The surface in question was a patch on an acyl carrier protein from an unclassified Corynebacterium, where short stretches of helix meet a loop. It mixed acidic side chains and an arginine with small polar and aliphatic residues. The binder was a 122-residue nanobody, numbered here sequentially along its chain and not by an antibody scheme.

Target sequence: MASLQEQLAKLQSTQDSDARTAQPTTAQKIRTIIARVLGEEPESIATSTLLQDLGASSLDIIEIAVRLEIEFPQQLRSDKVRATMSIADLAVLIDATQG

Starting nanobody: QVQLQESGGGLVQAGGSLRLSCAAAGRSVSDFIMGWFRQAPGKEREFVGTMGSKSGRTYYADSVKGRFIISRDNAKNTVYLQMNSLKPEDTAVYYCAAEDPYGSASGAEAYWGQGTQVTVSS

Folding the sequences together gives this model.
């Protein structure tokens, strides 16, 4: 079993090395989904870059929209995703809807 | 945690070329998504292009695609924007930006340079 001391050691290690990568935000979740659809690495996609500027096809936009609706149910409808939106735009839209 | 300084701006004739530099201090440019943005008088800041941190994958706005090229020199810790076939519409203050791809969603992890003026005369 994981002891209390082992659990505390993991917490200290996490605080020391991974805080900026271990706690996904709305934008980070969106980035991961978009990267998966486009076959790119998440770290190549800036939050300010429009989907159309990433080379996303209309089919890619549809797939992104469907995956986002699944990830954020009742916060985002797939028909609200547009090629002219960035990750930042999508995060604002999602966070504004506390469904 | 990273300081950015642009240079290389100036006055150039339409059809000409110019190379902007963005020198970084504090951390490696390869830790960030490096980007170029521009702002013309009376307009909102406009995306120009980015380079991914690990892959070096580049993305460009349609208005500059085929004319502008982003490159990186890790030994000099510098990112470049090569601007070719310049048009009067490219006149703007150009900004370099660095985004930690794993930082806060609020954009608090974005770092900006001071900007360098590019003026393209007809």
């Amino acid at each position: 079993m994981a002891s209390l001391q082992e659990q505390l050691a993991k917490l200290q290690s996490t605080q020391d090395s991974d805080a900026r990568t271990a706690q996904p935000t709305t934008a980070q979740k969106i980035r991961t989904i978009i990267a998966r659809v486009l076959g790119e690495e998440p770290e190549s996609i800036a939050t300010s870059t429009l989907l159309q500027d990433l080379g996303a096809s209309s089919l890619d936009i549809i797939e992104i929209a469907v995956r986002l609706e699944i990830e954020f149910p009742q916060q985002l409808r797939s028909d609200k995703v547009r090629a002219t939106m960035s990750i930042a735009d999508l995060a604002v839209l999602i966070d504004a809807t506390q469904g | 945690q990273v300081q950015l300084q642009e240079s290389g701006g100036g006055l150039v004739q339409a059809g000409g070329s110019l190379r902007l530099s963005c020198a970084a201090a504090g951390r490696s440019v390869s830790d960030f998504i490096m980007g170029w943005f521009r702002q013309a008088p009376g307009k909102e800041r406009e995306f120009v292009g980015t380079m991914g941190s690990k892959s070096g994958r580049t993305y460009y706005a349609d208005s500059v695609k085929g004319r502008f090229i982003i490159s990186r020199d890790n030994a000099k810790n510098t990112v470049y924007l090569q601007m070719n076939s310049l048009k009067p519409e490219d006149t703007a203050v150009y900004y370099c930006a660095a985004e930690d791809p794993y930082g806060s969603a609020s954009g608090a992890e974005a770092y900006w340079g001071q900007g360098t003026q590019v003026t393209v005369s007809s």

Every structure, and every gain, loss or tie described below, was computed and not measured. Each variant was built on the best design so far, called the reference, and compared with it.

## Variant 1: R57K and E109Y

The first replacements fell in CDR2 (R57K) and CDR3 (E109Y). The starting nanobody had no reliable pose, so the old residues had no known partners. With that design as the baseline, the pair greatly raised predicted affinity.

K57 lay against the target's E40 and S44, forming a salt bridge with E40, while Y109 rested on the target's A46. Charge pairing and nonpolar contact could both have helped, but this variant could not separate them. It became the reference.

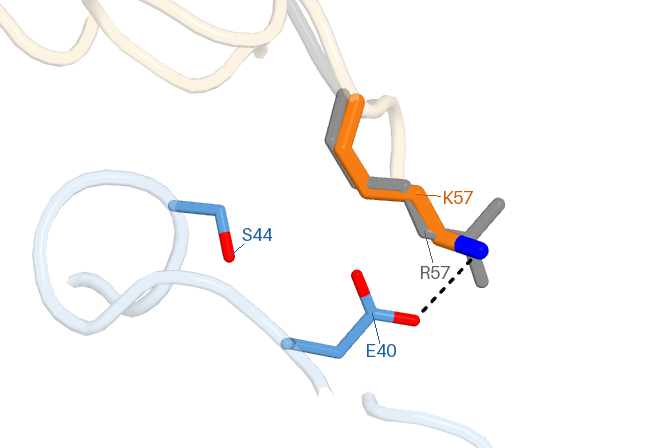
R57K beside target residues E40 and S44, with the old side chain in gray, the new one in orange and the target's residues in blue. Throughout, dashed lines are the polar contacts of just the one model drawn; the description keeps to bonds found in a majority of the models.

## Variant 2: A108F

A108, in CDR3, only grazed the target's T47. Following A108F, the complex showed severely impaired binding in the model. No reliable pose remained, possibly because the ring needed more room than the loop could offer. The reference kept alanine.

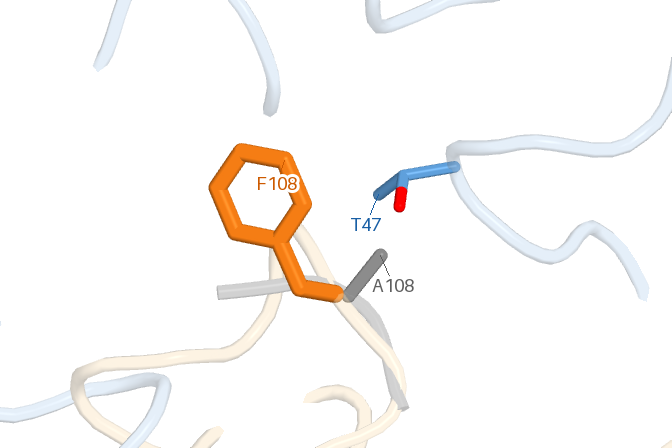
A108F near target residue T47, with the variant overlaid on the earlier pose.

## Variant 3: Y109N

Y109 rested on the target's A46. Set against the reference, Y109N was predicted to be far worse.

Asparagine made no lasting contact, and the nanobody shifted, bringing its framework residues F37 and F47 against the target's S48 and T49, respectively. A short polar side chain probably could not cover alanine's methyl group as the ring had. Tyrosine stayed.

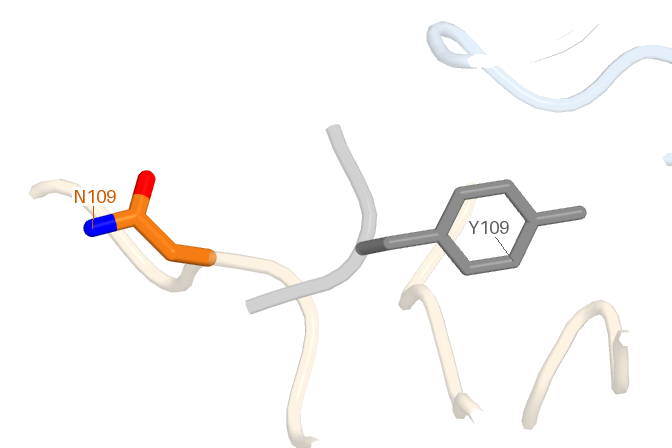
Y109N, with the old binder overlaid on the new pose and no target residue close enough to draw.

## Variant 4: D100W and Y109E

In CDR3, D100 had no stable partner, while Y109 covered the target's A46. The D100W and Y109E replacements sharply reduced predicted affinity.

W100 only brushed the target's R31, and E109 held no steady contact. The pose moved: binder F37, F47 and T50 met target S48, T49 and A46, respectively, while binder Y102 left target E43. The resemblance to Y109N suggested that losing the ring mattered, though tryptophan may have contributed. Neither replacement was kept.

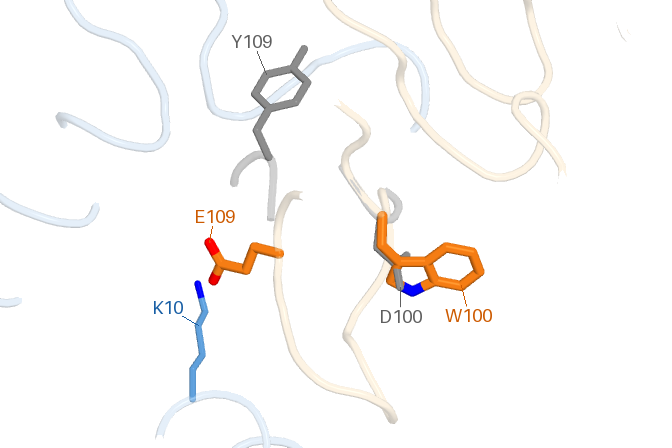
Y109E and D100W with target residue K10, the old binder overlaid on the new pose.

## Variant 5: Y59L and G103K

Y59, in CDR2, leaned on the target's S44 and L54, and the backbone of G103, in CDR3, hydrogen-bonded to the target's Q28. Relative to the reference, Y59L with G103K greatly lowered predicted affinity.

The model found no dependable pose. Leucine removed a flat ring, and lysine replaced a glycine whose flexibility may have shaped the loop. Either could have been responsible, and both were dropped.

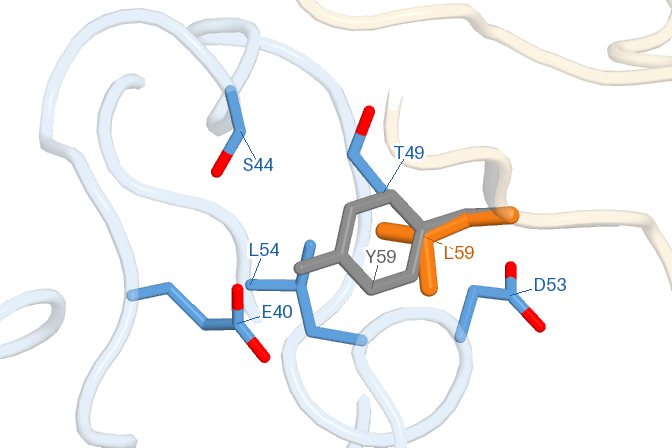
Y59L overlaid on the earlier pose, with target residues E40, S44, T49, D53 and L54.

## Variant 6: Y59F

This replacement removed only the hydroxyl from the ring that touched the target's S44 and L54. Following Y59F, the complex showed improved predicted binding.

F59 retained those partners and also reached the target's E40. The ring apparently did the useful work, and may have settled more comfortably without a polar group to accommodate. This became the reference.

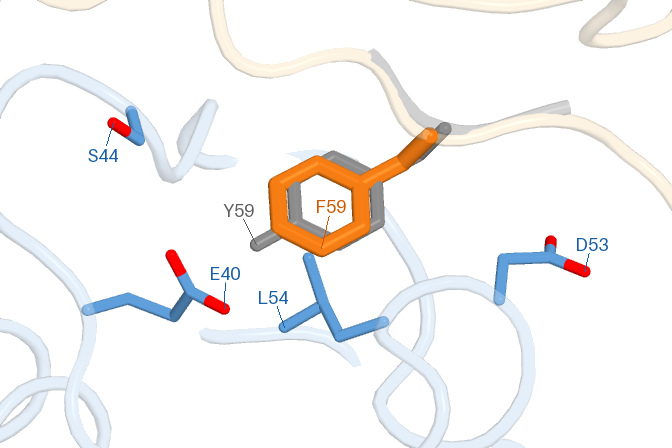
Y59F among target residues E40, S44, D53 and L54.

## Variant 7: Y102V and A108T

In this reference, CDR3 residues Y102 and A108 sat against the target's E43 and T47, respectively. The variant carrying Y102V and A108T came out far worse in the prediction.

V102 lost touch with the target, and T108 only skimmed T47. Binder F47 gained contact with target T49, and the backbone of binder G107 hydrogen-bonded to target T47, without making up the loss. Valine may have been too short or threonine too bulky. The reference stood.

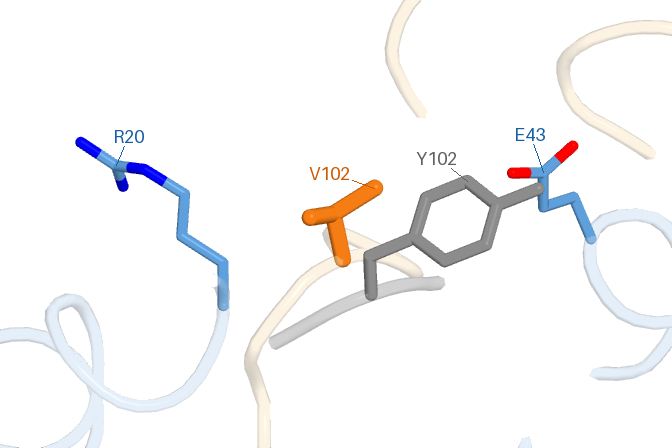
Y102V with target residues R20 and E43, the old binder overlaid on the new pose.

## Variant 8: T50I and F59W

In CDR2, T50 lightly touched the target's T49, while F59 lay across the target's E40, S44 and L54. Together, T50I and F59W strongly reduced predicted affinity.

No convincing pose emerged. Both replacements added bulk, so crowding was plausible, although neither could be blamed individually. They were set aside.

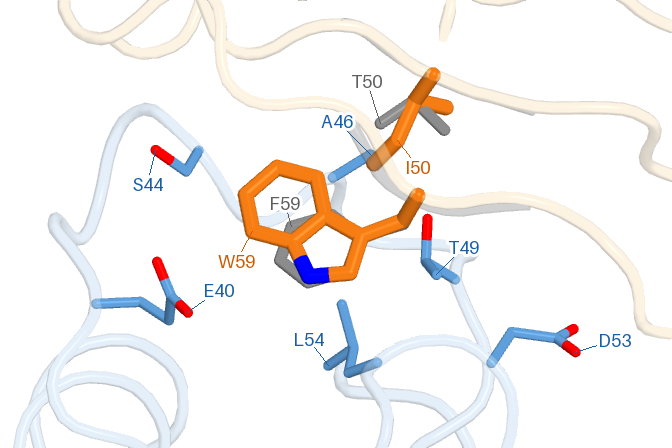
F59W and T50I overlaid on the earlier pose, with target residues E40, S44, A46, T49, D53 and L54.

## Variant 9: E99I

E99, in CDR3, formed a salt bridge with the target's R31, nestled against its A46 and T47, and hydrogen-bonded to both the backbone and side chain of that threonine. Compared with the reference, E99I lowered predicted affinity by a wide margin.

The model could no longer place the nanobody reliably. Isoleucine's side chain carries no charge and accepts no hydrogen bonds, which probably left those polar partners unsatisfied. Glutamate stayed.

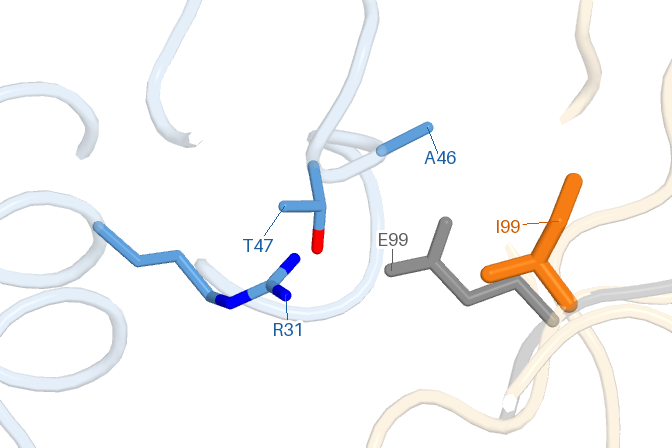
E99I overlaid on the earlier pose, with target residues R31, A46 and T47.

## Variant 10: P101I

P101, also in CDR3, touched the target's E43. After P101I, the modelled complex showed improved binding.

I101 contacted the target's R31 as well as E43, and binder I33 in CDR1 gained contact with target I45. Arginine and glutamate have nonpolar stems beneath their charged tips, which isoleucine may have covered better. Freeing the backbone from proline's ring could also have helped. This variant became the reference.

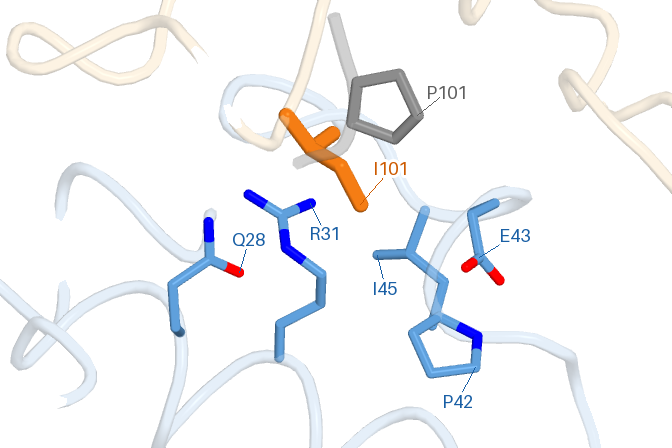
P101I among target residues Q28, R31, P42, E43 and I45.

## Variant 11: S28T

S28, in CDR1, had no persistent contact with the target. Against the reference, S28T was predicted to be about equivalent. Threonine found no partner either, so its extra methyl group presumably lay outside the interface. Serine was retained.

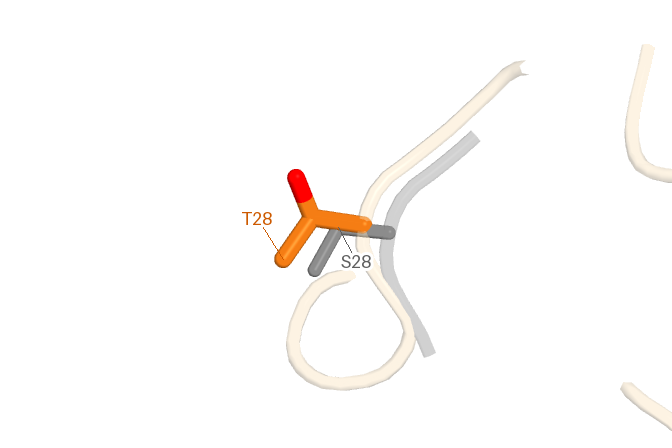
S28T, with no target residue near enough to draw.

## Variant 12: E99A

E99 still lay against the target's A46 and T47 and hydrogen-bonded to the latter, though its salt bridge was not evident in this reference. The E99A replacement drastically reduced predicted affinity.

Again there was no trustworthy pose. Since a small side chain fared as poorly as a branched one, the likely common cause was loss of the carboxylate and its hydrogen bonds. E99 remained.

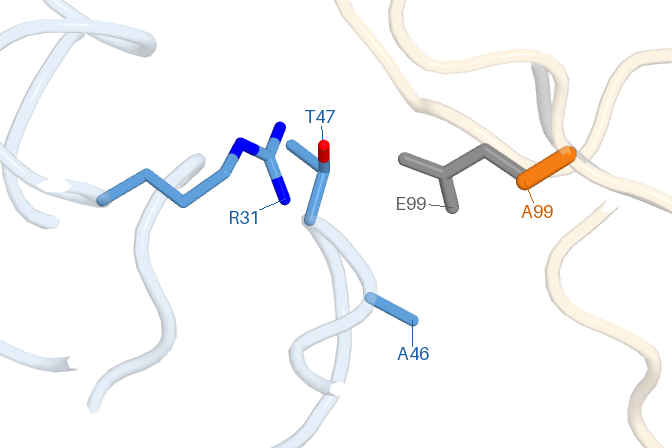
E99A overlaid on the earlier pose, with target residues R31, A46 and T47.

## Variant 13: S55N

S55, in CDR2, hydrogen-bonded to the target's S44. With the reference as the baseline, S55N left predicted affinity about level.

N55 only brushed the target's E41 and S44, while binder I33 picked up contact with target S44. The hydrogen bond was apparently dispensable, or its loss was offset. The reference did not change.

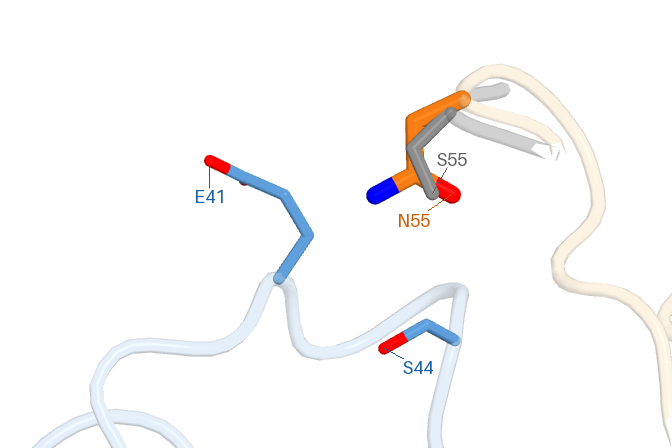
S55N near target residues E41 and S44, the old binder overlaid on the new pose.

## Variant 14: I101V

I101 touched the target's R31 and E43. Following I101V, the complex showed essentially unchanged predicted binding.

Valine kept the R31 contact but not the one with E43. Proline had touched only E43, so reaching R31, or simply not being proline, seemed to matter more. Isoleucine was retained.

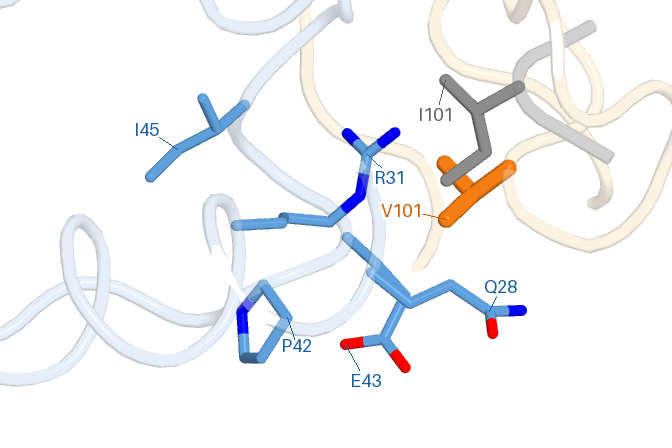
I101V among target residues Q28, R31, P42, E43 and I45.

## Variant 15: F59I

F59 spanned the target's E40, S44 and L54. Next to the reference, F59I was predicted to be much worse.

Isoleucine reached only L54. Hydrophobicity alone was apparently insufficient, and the breadth of a ring was probably needed to bridge these residues. Phenylalanine stayed.

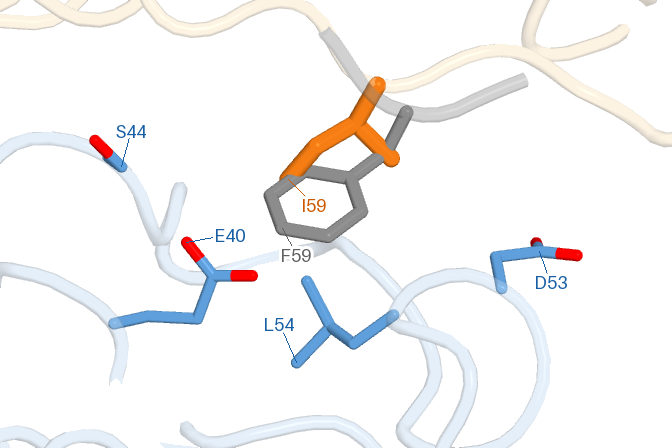
F59I with target residues E40, S44, D53 and L54.

## Variant 16: S55N and A105R

S55 hydrogen-bonded to the target's S44, whereas A105, in CDR3, had no regular partner. Combining S55N with A105R was roughly neutral for predicted affinity.

N55 again grazed the target's E41 and S44, and R105 formed no lasting contact. Despite the acidic surface, an added positive charge seemed to offer nothing without a partner. Neither replacement was carried forward.

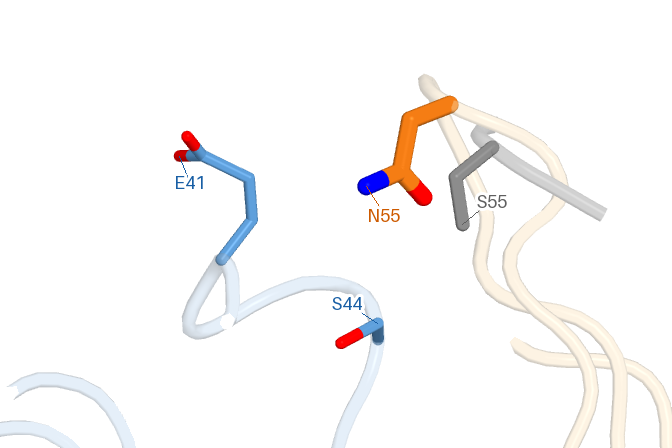
S55N near target residues E41 and S44.

## What the predictions favored

The best design overall was variant 10, carrying R57K, Y59F, P101I and E109Y. It had a confidently modelled interface and was predicted to bind far better than the start.

Final nanobody: QVQLQESGGGLVQAGGSLRLSCAAAGRSVSDFIMGWFRQAPGKEREFVGTMGSKSGKTFYADSVKGRFIISRDNAKNTVYLQMNSLKPEDTAVYYCAAEDIYGSASGAYAYWGQGTQVTVSS

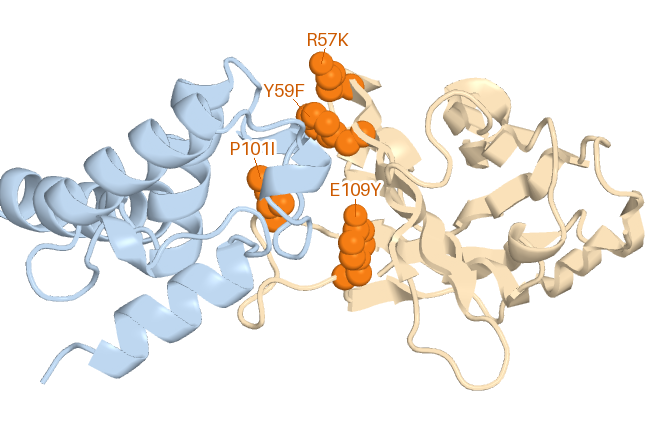
The whole final complex, with the target in pale blue, the binder in pale orange and side chains that differ from the start as orange spheres.

In CDR3, the predictions favored glutamate at 99 for hydrogen bonding to the target's T47, isoleucine or valine at 101 against its R31, and tyrosine at 109 over its A46. In CDR2, they favored phenylalanine at 59 across the target's E40, S44 and L54. Binder K57 paired with target E40, although its benefit was never isolated.

Supporting contacts came from binder I33 against target E43, I45 and A46, and binder F47 against target T49 and D53. Hydrogen bonds linked binder Y102 and the S53 backbone to target E43, and the binder's G107 backbone to target T47. Binder positions 28, 55 and 105 tolerated the replacements tried.

The predictions argued against stripping the carboxylate from binder position 99, giving up the rings at 59 or 109, or placing a bulky ring at 108. The modelled interface suited modest nonpolar surfaces, with polar groups positioned where they could meet a partner.